Student: The target is an ArsR-family transcriptional regulator from Alphaproteobacteria, possibly a single domain of it, and the binder is a nanobody. Residues are counted straight along each chain, not by an antibody scheme.
Target sequence: MTKQDPTLDALFQALADPTRRAVLAHLASGPAPISDLAAPHDMALPSFLRHITVLEEAGLITSRKSGRVRTCKLAPARLREIEAWLTPYRPLWTREKPRYSQLAKSLYAKPSGT
Starting nanobody, our first baseline: QVQLVESGGGLVQPGGSLRLSCAASGSSIRDYAVGWYRQAPGEQRESVASMGSSGYTYYADSVKGRFTISRDNAKNTVALQMNSLKPEDTAVYYCHAMNFDGDEPGEYWGQGTQVTVSS

The two are predicted to dock like this:
């Protein structure tokens, strides 16, 4: 039985929530304390922290304690995996018909050494 | 512990302005995320605006461009400037402060101030 890539499933599941997407949008402007991230969301602290845990386990954010402050930061490398997943579909909505076959050709070619 | 007291609510005509103020006491709010929520009768409470301890601001889409949140850490106050008010802005407005740092997180609410926008 071939292993699935549980990382990609976790990424999409983490993004399938408006609170978690809002947290990521906030962190696009820079690292932020948990309190700052929670402030626009009317929910109990344990409920909000479950969202943070989901994002961390998916690798979309990291956090670090410095003293008593827990600060979250966006992990851009994991977002690039989502972009890579989208890339072969992008020509379908960019309307660059004459170059569509060249783009598809480059996307289907495998790098040597993988 | 933090206590929050709102002021500045009242009756105003559509298109008018109000400035809400929130005085904090008990502890400095410097390291708190602060904000304003509102609730109209029969509706869920919603975030209107917030300001993180780092200075990042959030505004609900319905108020963006019309409302401005500010804070004065020296006076321990939070304000909401509300311009171009609409009847849809009628609600009780609550000051909110939170800090989840350390082992004893704190979240505090004011008692609310009524804003009524009517002809």
């Amino acid at each position: 039985m071939t292993k699935q890539d549980p990382t990609l499933d976790a990424l999409f599941q983490a993004l399938a929530d408006p609170t978690r997407r809002a947290v990521l949008a906030h962190l696009a402007s820079g690292p932020a304390p948990i309190s700052d991230l929670a402030a626009p969301h009317d929910m109990a602290l344990p409920s909000f922290l479950r969202h943070i845990t989901v994002l961390e386990e998916a690798g979309l954010i990291t956090s670090r304690k410095s003293g008593r402050v827990r600060t979250c930061k966006l992990a851009p490398a994991r977002l690039r995996e989502i972009e890579a997943w989208l890339t072969p579909y992008r020509p379908l909505w960019t309307r660059e018909k004459p170059r569509y076959s060249q783009l598809a050709k480059s996307l289907y070619a495998k790098p040597s050494g993988t | 512990q933090v206590q929050l007291v709102e002021s500045g609510g009242g009756l105003v005509q559509p298109g008018g302005s109000l400035r809400l103020s929130c005085a904090a006491s008990g502890s400095s709010i410097r390291d708190y995320a602060v904000g304003w929520y509102r609730q109209a009768p029969g509706e869920q409470r919603e975030s209107v605006a917030s300001m993180g301890s780092s200075g990042y601001t959030y505004y609900a889409d319905s108020v963006k461009g019309r409302f401005t949140i500010s804070r004065d850490n020296a006076k321990n106050t939070v304000a909401l400037q509300m311009n171009s008010l609409k009847p849809e802005d009628t609600a009780v407005y609550y000051c909110h402060a939170m800090n989840f740092d350390g082992d004893e997180p704190g979240e505090y609410w004011g008692q609310g101030t009524q804003v009524t926008v009517s002809s």
Every structure and every outcome we discuss is computed; none is a laboratory measurement.

Student: Take two binder swaps together, Tyr58 to His in CDR2 and Phe100 to Tyr in CDR3. Would they make the binder better?

Tutor: Probably not; the mutant is predicted to be worse. In the baseline, Tyr58 rests on the target's Pro40, while Phe100 lies against Leu45 and its backbone hydrogen-bonds to Ser35. The model finds no reliable placement for the mutant, so its new contacts are unknown. One possible reason is that Tyr100 brings a polar hydroxyl to a greasy spot, but the pair can't be separated.

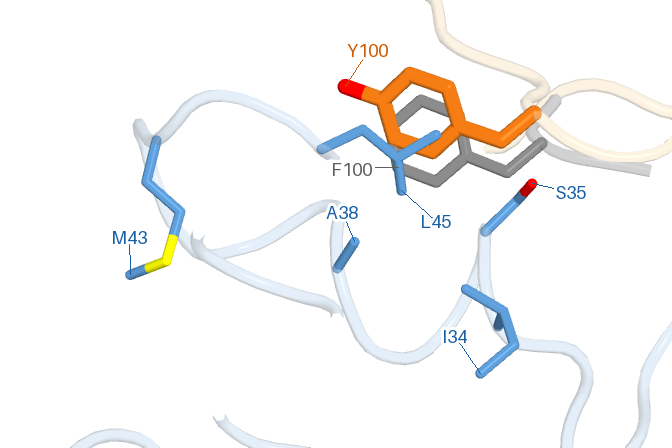
Phe100 to Tyr in the binder, with the old side chain gray, the new one orange, and target residues including Ser35 and Leu45 blue. In every panel, a dashed line is a polar contact in that particular model; the text follows the consensus of the predictions, so the two can differ.

Student: From the same baseline, would Phe100 to Leu with Gly102 to Ala, both in CDR3, tighten or loosen the grip on the target?

Tutor: Loosen it, by the model's ranking. Phe100 again starts out against Leu45, and Gly102 only grazes the target's Arg68. The mutant's pose can't be trusted, so we can't see what replaces those contacts. Leu is still nonpolar but lacks Phe's aromatic ring, which may matter here; the part played by Ala102 is unclear.

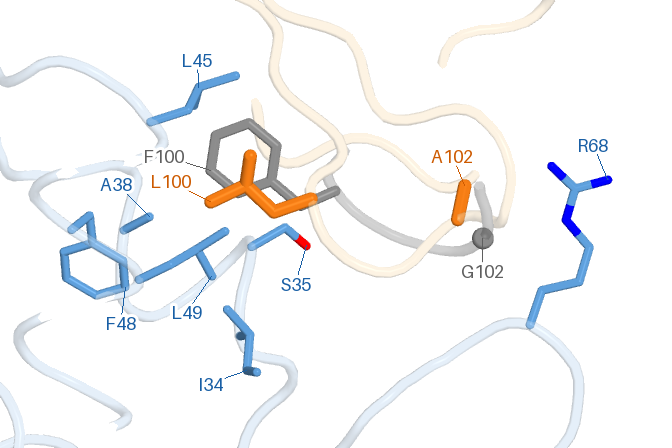
Phe100 to Leu and Gly102 to Ala in the binder, near target residues Ser35, Leu45 and Arg68.

Student: Does changing Gly52 to Met in CDR2 and Asp101 to Glu in CDR3 compromise binding relative to the baseline?

Tutor: Yes, the prediction is that it compromises it. Gly52 lies close to the target's Asp36 with little real contact, and Asp101 sits against Val69. Glu keeps the negative charge, so charge loss can't be the explanation. Extra bulk is the likelier problem, since both new side chains are larger, though the model offers no dependable pose to check.

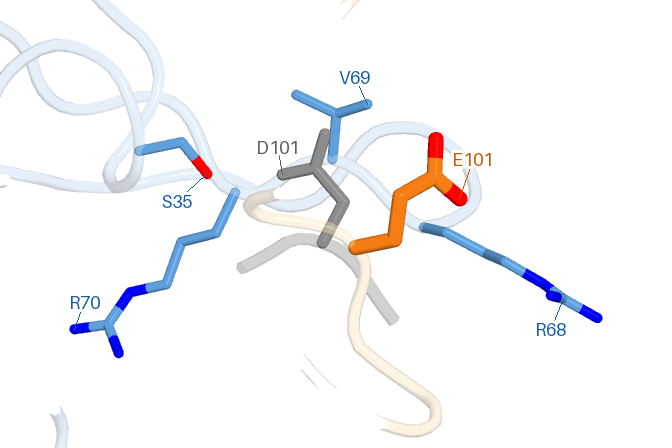
Asp101 to Glu, with the variant laid onto the earlier design's pose, near target residues Arg68, Val69 and Arg70.

Student: Is it true that Tyr58 to Gly in CDR2 plus Asp101 to Ser in CDR3 would leave binding to the target unaffected?

Tutor: No, predicted binding would drop. Tyr58 covers the target's Pro40, and Gly has no side chain to do that. Asp101 touches Val69, and Ser is smaller and uncharged. Either loss could contribute, but the interface isn't confidently modelled and the swaps come as a pair.

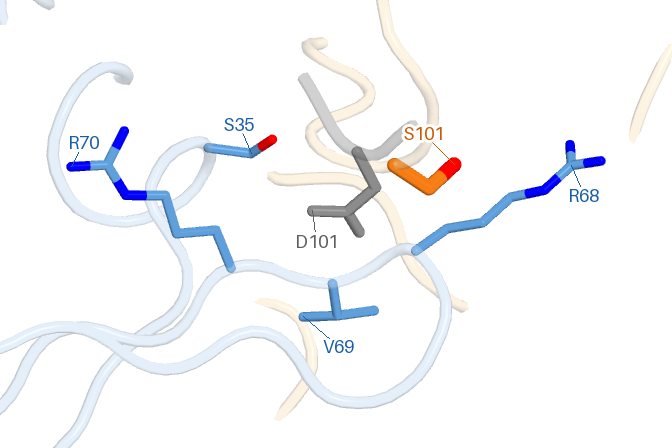
Asp101 to Ser, with the variant laid onto the earlier design's pose, near target residues Arg68, Val69 and Arg70.

Student: The baseline is still the starting nanobody. Is Ala33 to Leu in CDR1, with Met98 to Ala in CDR3, expected to increase the affinity of the binder for the target?

Tutor: Yes, a large increase is expected, so Leu33 and Ala98 are carried forward. Before, Ala33 touches the target's Asp36, while Met98 covers Ser35, Ala38 and Ala39. Now Leu33 covers those same three residues, and Ala98 only skims Leu45. The binder also shifts: Arg45 gives up its salt bridge with Asp42, Tyr37 loses a hydrogen bond to the backbone of Ala39, Ser47 moves from Pro40 to Asp42, and Asp31 reaches Val69. A likely reason is that nonpolar Leu suits this small-residue patch, but the gain belongs to the pair.

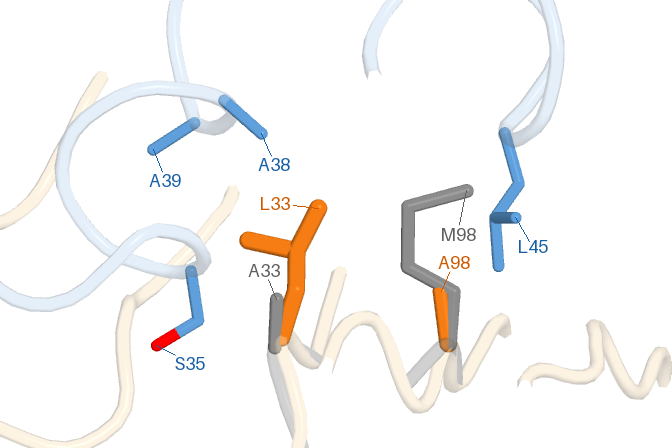
Ala33 to Leu and Met98 to Ala, with the old binder laid onto the new pose, near target residues Ser35, Ala38, Ala39 and Leu45.

Student: On that new baseline, would Leu33 to Pro and Ala98 to Tyr make the binder better?

Tutor: Probably not; it is predicted to be far worse. Leu33 is the residue lying over the target's Ser35, Ala38 and Ala39, and Ala98 leaves space beside Leu45. Pro is smaller and rigid, while Tyr is much bulkier than Ala, so the fit may fail at both places. No trustworthy pose emerges to show which matters more.

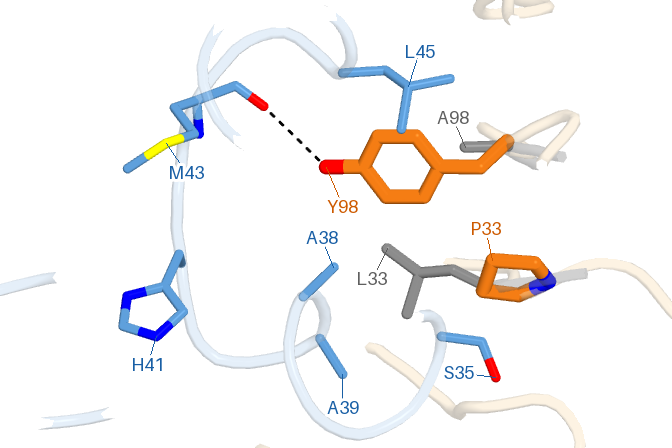
Leu33 to Pro and Ala98 to Tyr in the binder, near target residues Ser35, Ala38, Ala39 and Leu45.

Student: Would Ser54 to Ile and Tyr58 to Arg, both in CDR2, tighten or loosen the grip on the target?

Tutor: Loosen it, and by a large margin in the model. Ser54 sits against the target's Pro33, with its backbone hydrogen-bonded to Asp36; Tyr58 now covers both Ala39 and Pro40. Arg would put a positive charge on that nonpolar patch, a plausible cost. Ile54 may also hurt, but the mutant's contacts are not resolved.

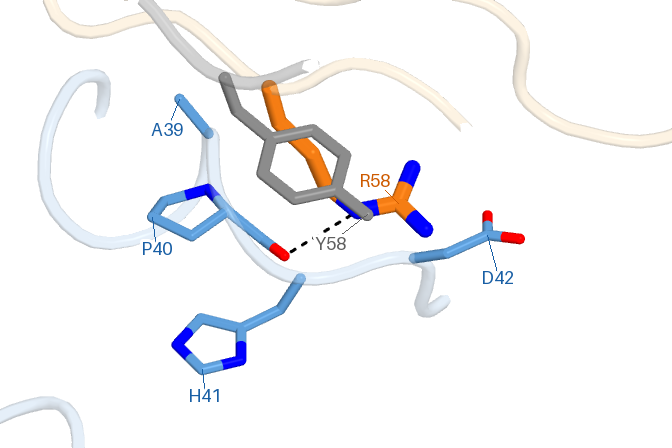
Tyr58 to Arg in the binder, near target residues Ala39, Pro40 and Asp42.

Student: Does Phe100 to Trp with Gly102 to Leu, both in CDR3, compromise binding relative to the baseline?

Tutor: Yes, severely, according to the prediction. In this baseline Phe100 is buried among the target's Ile34, Ala38, Leu45, Phe48 and Leu49, and Gly102 is just within reach of Lys65 and Arg68. Trp is aromatic too, so the trouble may be size: both swaps add bulk. The model gives no firm pose to confirm it.

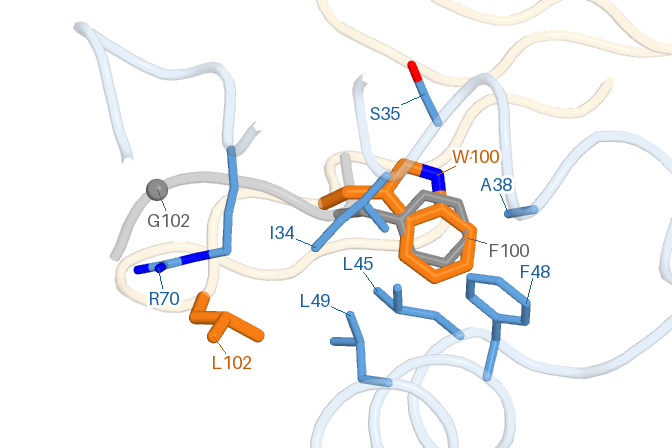
Phe100 to Trp and Gly102 to Leu in the binder, near target residues Ile34, Ala38, Leu45, Phe48 and Leu49.

Student: Is it true that Tyr32 to Leu and Leu33 to Asn, neighbors in CDR1, would leave binding to the target unaffected?

Tutor: No, predicted binding would drop a long way. Tyr32 has only slight contact with the target's Ser35, whereas Leu33 rests on Ser35, Ala38 and Ala39. Asn is polar where Leu is greasy, which probably suits the two alanines poorly. The modelled placement is unreliable, and Leu32 may add to the damage.

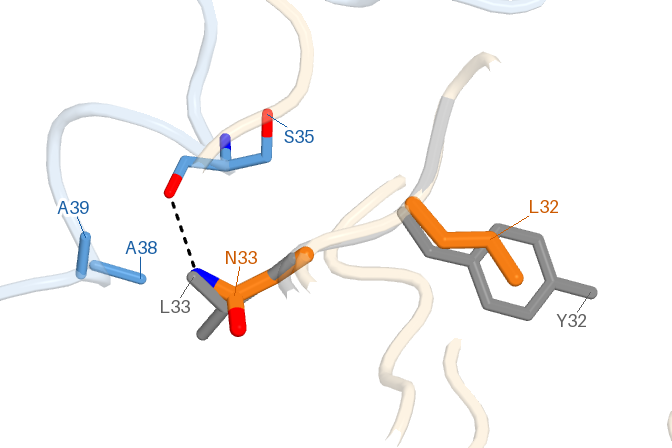
Tyr32 to Leu and Leu33 to Asn in the binder, near target residues Ser35, Ala38 and Ala39.

Student: Is the CDR2 pair Ser53 to Leu and Tyr56 to Trp expected to increase the affinity of the binder for the target?

Tutor: No; a large decrease is expected. Ser53 hydrogen-bonds to the target's Ser35 and Asp36 through its backbone, and to Ser35 through its side chain. Tyr56 spreads over His26, Asp36, Ala39 and Pro40. Leu can't make a side-chain hydrogen bond, which may explain part of the fall; Trp56 is a larger aromatic whose effect can't be isolated, as no clear pose results.

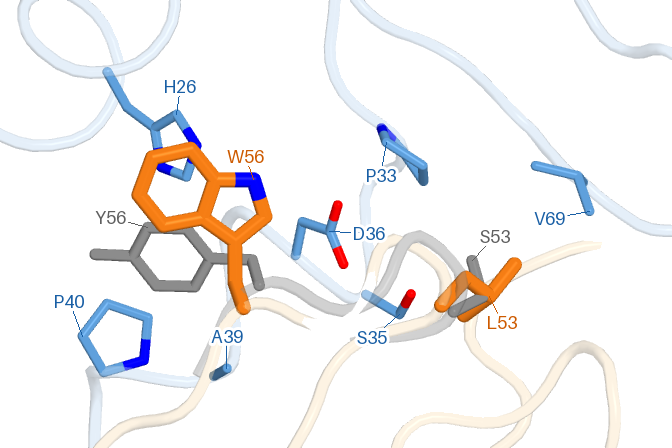
Ser53 to Leu and Tyr56 to Trp in the binder, near target residues His26, Ser35, Asp36, Ala39 and Pro40.

Student: Would Asp31 to Glu in CDR1 and Pro105 to Leu in CDR3 make the binder better?

Tutor: Probably not; the mutant is predicted to be far worse. This time there is a pose to read. Glu31 still touches the target's Val69, as Asp31 does, and Leu105 reaches Pro46 and Leu49 as well as Pro105's old partner, Leu45. Elsewhere, Leu33 trades Ala38 for Leu45, Phe100 trades Phe48 for Ser35, and Tyr56 leaves Ala39. Those modest exchanges don't account for so large a fall.

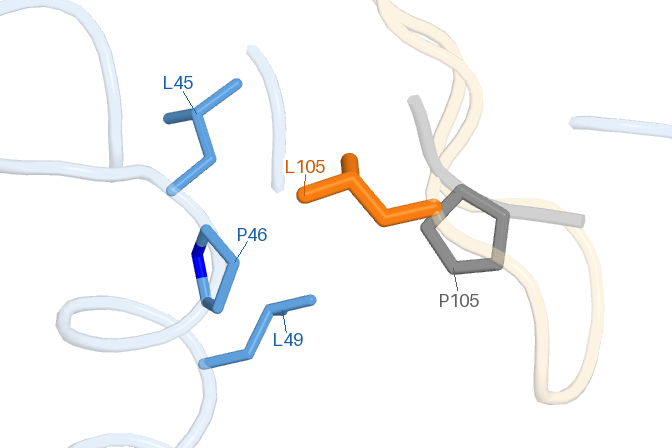
Pro105 to Leu in the binder, near target residues Leu45, Pro46 and Leu49.

Student: Would Ser54 to Tyr in CDR2 and Phe100 to Asn in CDR3 tighten or loosen the grip on the target?

Tutor: Loosen it, with a large predicted loss. Ser54 is the small residue beside the target's Pro33, and Phe100 fills the greasy pocket around Ile34, Ala38, Leu45, Phe48 and Leu49. Asn is polar and has no ring, so it is probably a poor filler there. Tyr54 is also much bulkier than Ser, and without a reliable pose the blame can't be divided.

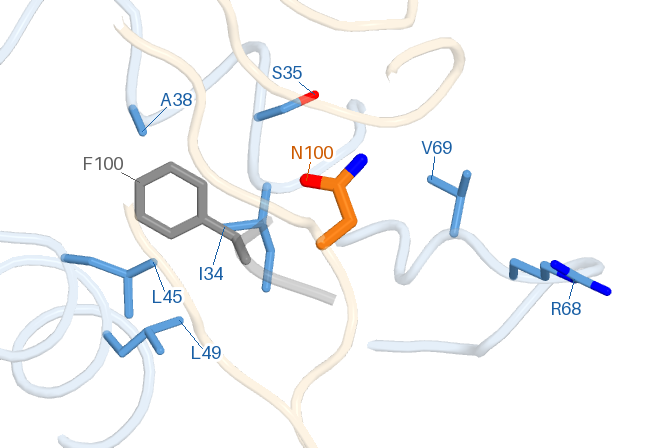
Phe100 to Asn, with the variant laid onto the earlier design's pose, near target residues Ile34, Ala38, Leu45 and Leu49.

Student: Does Leu33 to Ala in CDR1 with Ser54 to Glu in CDR2 compromise binding relative to the baseline?

Tutor: Yes, the model predicts a large loss. Ala is too small to cover the target's Ser35, Ala38 and Ala39 as Leu33 does. Glu54 would bring a negative charge near Asp36, which is itself negative, so repulsion is a second possible cause. The mutant's interface stays uncertain, and either swap could dominate.

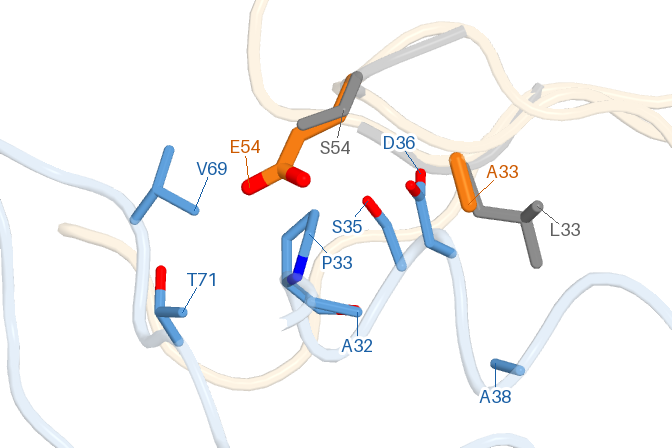
Leu33 to Ala and Ser54 to Glu, with the variant laid onto the earlier design's pose, near target residues Pro33, Ser35, Asp36 and Ala38.

Student: Is it true that Gly52 to Pro and Gly55 to Arg, both in CDR2, would leave binding to the target unaffected?

Tutor: No, predicted binding would drop sharply. Both glycines touch the target only lightly: Gly52 near Ser35, Asp36 and Ala39, Gly55 near Asp36. Arg's positive charge might seem welcome beside Asp36, yet the pair still fails. Added bulk in a close-fitting loop is one possible reason, but the model cannot place this mutant with confidence.

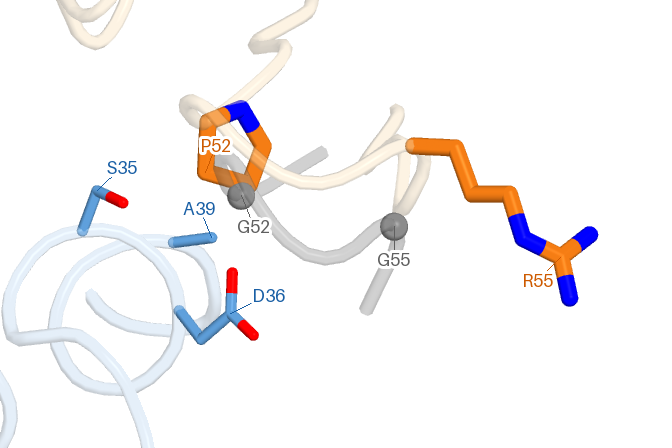
Gly52 to Pro and Gly55 to Arg in the binder, near target residues Ser35, Asp36 and Ala39.

Student: Is Leu33 to Ile in CDR1, together with Ser53 to His in CDR2, expected to increase the affinity of the binder for the target?

Tutor: No; a large decrease is expected. Ile is as nonpolar as Leu and much the same size, so neither property explains a problem over the target's Ser35, Ala38 and Ala39. His53 is far bulkier than the Ser that hydrogen-bonds to Ser35 and Asp36, and may be the larger burden. With no dependable pose, that stays a guess.

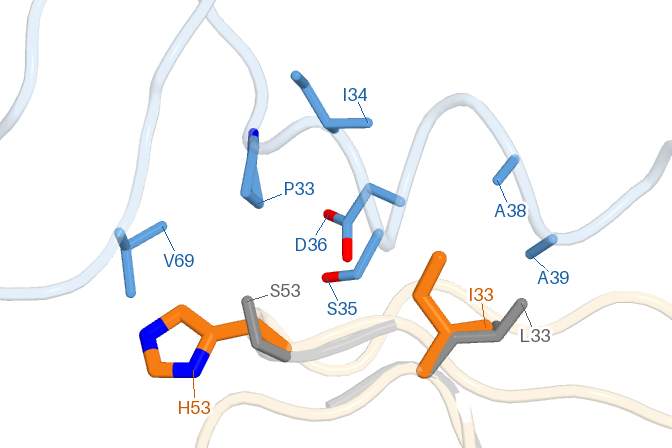
Leu33 to Ile and Ser53 to His, with the variant laid onto the earlier design's pose, near target residues Ser35, Asp36, Ala38 and Ala39.

Student: The baseline still carries Leu33 and Ala98. Would Tyr58 to His in CDR2 and Asn99 to Asp in CDR3 make the binder better?

Tutor: Probably, yes; the model ranks it better, so His58 and Asp99 join the baseline. His58 keeps Tyr58's contacts with the target's Ala39 and Pro40. Asn99 merely brushes Leu45, whereas Asp99 forms a salt bridge with Arg68. Asp31 gains one with Arg68 too, Phe100 adds Ser35, and Asp101's backbone hydrogen-bonds to Lys65. Negative charge facing Arg68 is the likely benefit, though the swaps were not tested apart.

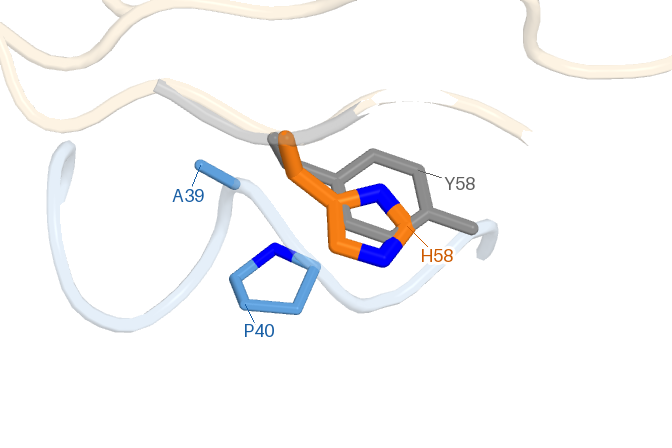
Tyr58 to His in the binder, near target residues Ala39 and Pro40.

Student: On this updated baseline, would Ala98 to Gln and Asp101 to Asn, both in CDR3, tighten or loosen the grip on the target?

Tutor: Loosen it, the model predicts. Gln98 gains fuller contact with the target's Leu45. Asn101 keeps its side-chain hydrogen bond to the backbone of Arg70 and its contact with Arg68, but loses Val69 and the backbone hydrogen bond to Lys65. Glu107 also lets go of Leu45. Asn lacks Asp's negative charge, a probable drawback beside Lys65 and Arg68, though Gln98 may share the blame.

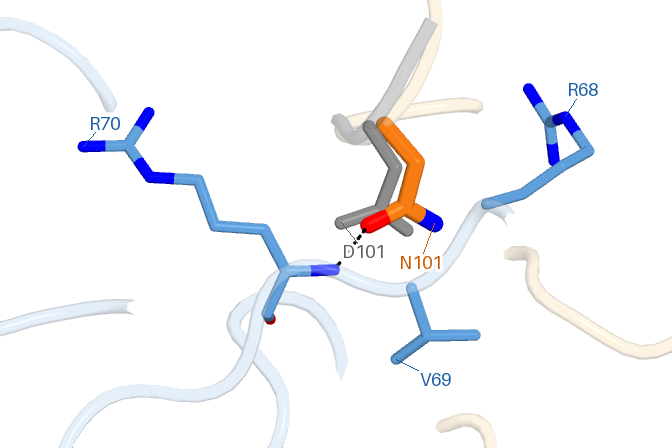
Asp101 to Asn in the binder, near target residues Arg68, Val69 and Arg70.

Student: Does His58 to Ala in CDR2 with Asp99 to Gly in CDR3 compromise binding relative to the baseline?

Tutor: Yes, the prediction is worse binding. Ala58 still touches the target's Ala39 and Pro40, but Gly99 has no charge and loses the salt bridge with Arg68. Tyr37 drops its hydrogen bond to Asp42, and Phe100 pulls away from Ser35 and Ala38. A new salt bridge from Asp103 to Lys65, a backbone hydrogen bond from Gly102 to Lys65 and contact between Ala98 and Leu45 don't appear to compensate. The lost charge at 99 is the likeliest reason, not a proven one.

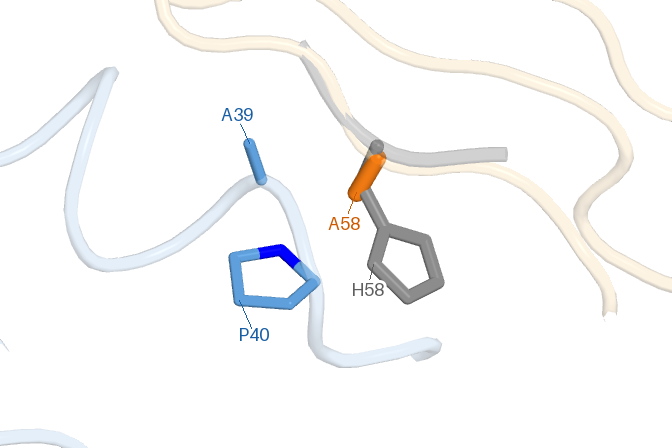
His58 to Ala in the binder, near target residues Ala39 and Pro40.

Student: Is it true that Tyr32 to His and Leu33 to Val, both in CDR1, would leave binding to the target unaffected?

Tutor: No, predicted binding would drop by a large margin. His32 stays as marginal as Tyr32 was, near the target's Ser35 and Arg68. Val33 still meets Ser35 and Ala39 but no longer Ala38, perhaps because it is smaller than Leu. Tyr56 and His58 both lose Ala39, and Phe100 loses Ser35; a new salt bridge between Asp103 and Lys65 doesn't offset this.

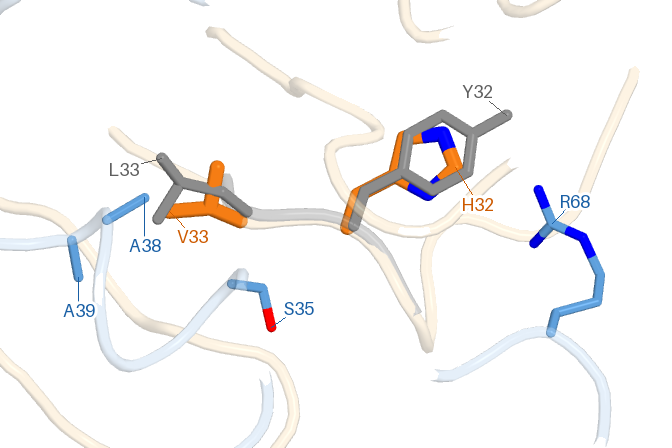
Tyr32 to His and Leu33 to Val in the binder, near target residues Ser35, Ala38, Ala39 and Arg68.

Student: Which design stands as the overall best?

Tutor: The baseline with Leu33, His58, Ala98 and Asp99, predicted to be far better than the starting nanobody.
Final nanobody: QVQLVESGGGLVQPGGSLRLSCAASGSSIRDYLVGWYRQAPGEQRESVASMGSSGYTHYADSVKGRFTISRDNAKNTVALQMNSLKPEDTAVYYCHAADFDGDEPGEYWGQGTQVTVSS

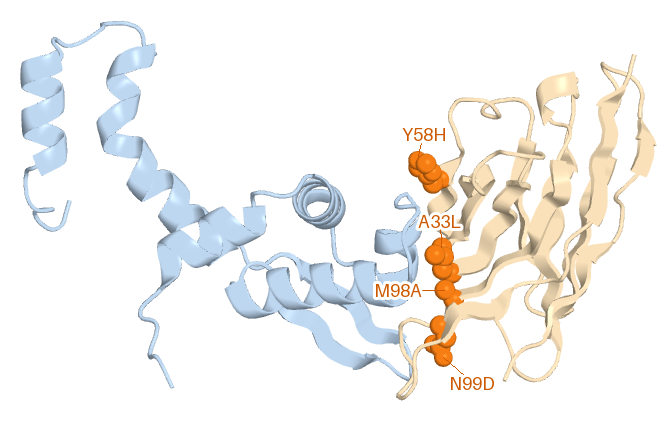
The whole final complex, with the target pale blue, the binder pale orange, and the side chains that differ from the start shown as orange spheres.

Student: So what does this target want from a binder?

Tutor: The predictions favor a greasy center with acidic residues beside it. At binder position 100, they favor Phe, which fills the pocket lined by the target's Ile34, Ala38, Leu45, Phe48 and Leu49; Tyr, Leu, Trp and Asn all appear in losing pairs. At 33, they favor Leu over Ser35, Ala38 and Ala39. Pro, Asn, Ala, Ile and Val all fare far worse there, though always alongside another swap.

Near the target's Lys65 and Arg68, they favor Asp at 99 and 101, with Asp31 also pairing with Arg68. Charge alone isn't enough: Glu at 101 came in a losing pair, as did Ser and Asn.

In CDR2, the predictions favor keeping Ser53 and Ser54 small and polar beside Ser35 and Asp36, Tyr56 broad and aromatic over His26 and Pro40, and glycines at 52 and 55. At 58, His works in the best design against Ala39 and Pro40, while Arg, Gly and Ala came in losing pairs. Ala98 suits the same design, where Tyr and Gln did not help.

What to avoid, then, is polarity in the Phe100 pocket, bulk in the tight CDR2 loop, and loss of negative charge facing Arg68. Because every mutant carried two swaps, each lesson about a single position remains an inference. And extra contact is no guarantee: Leu105 touched more of the target than Pro105, yet its mutant was predicted to be far worse.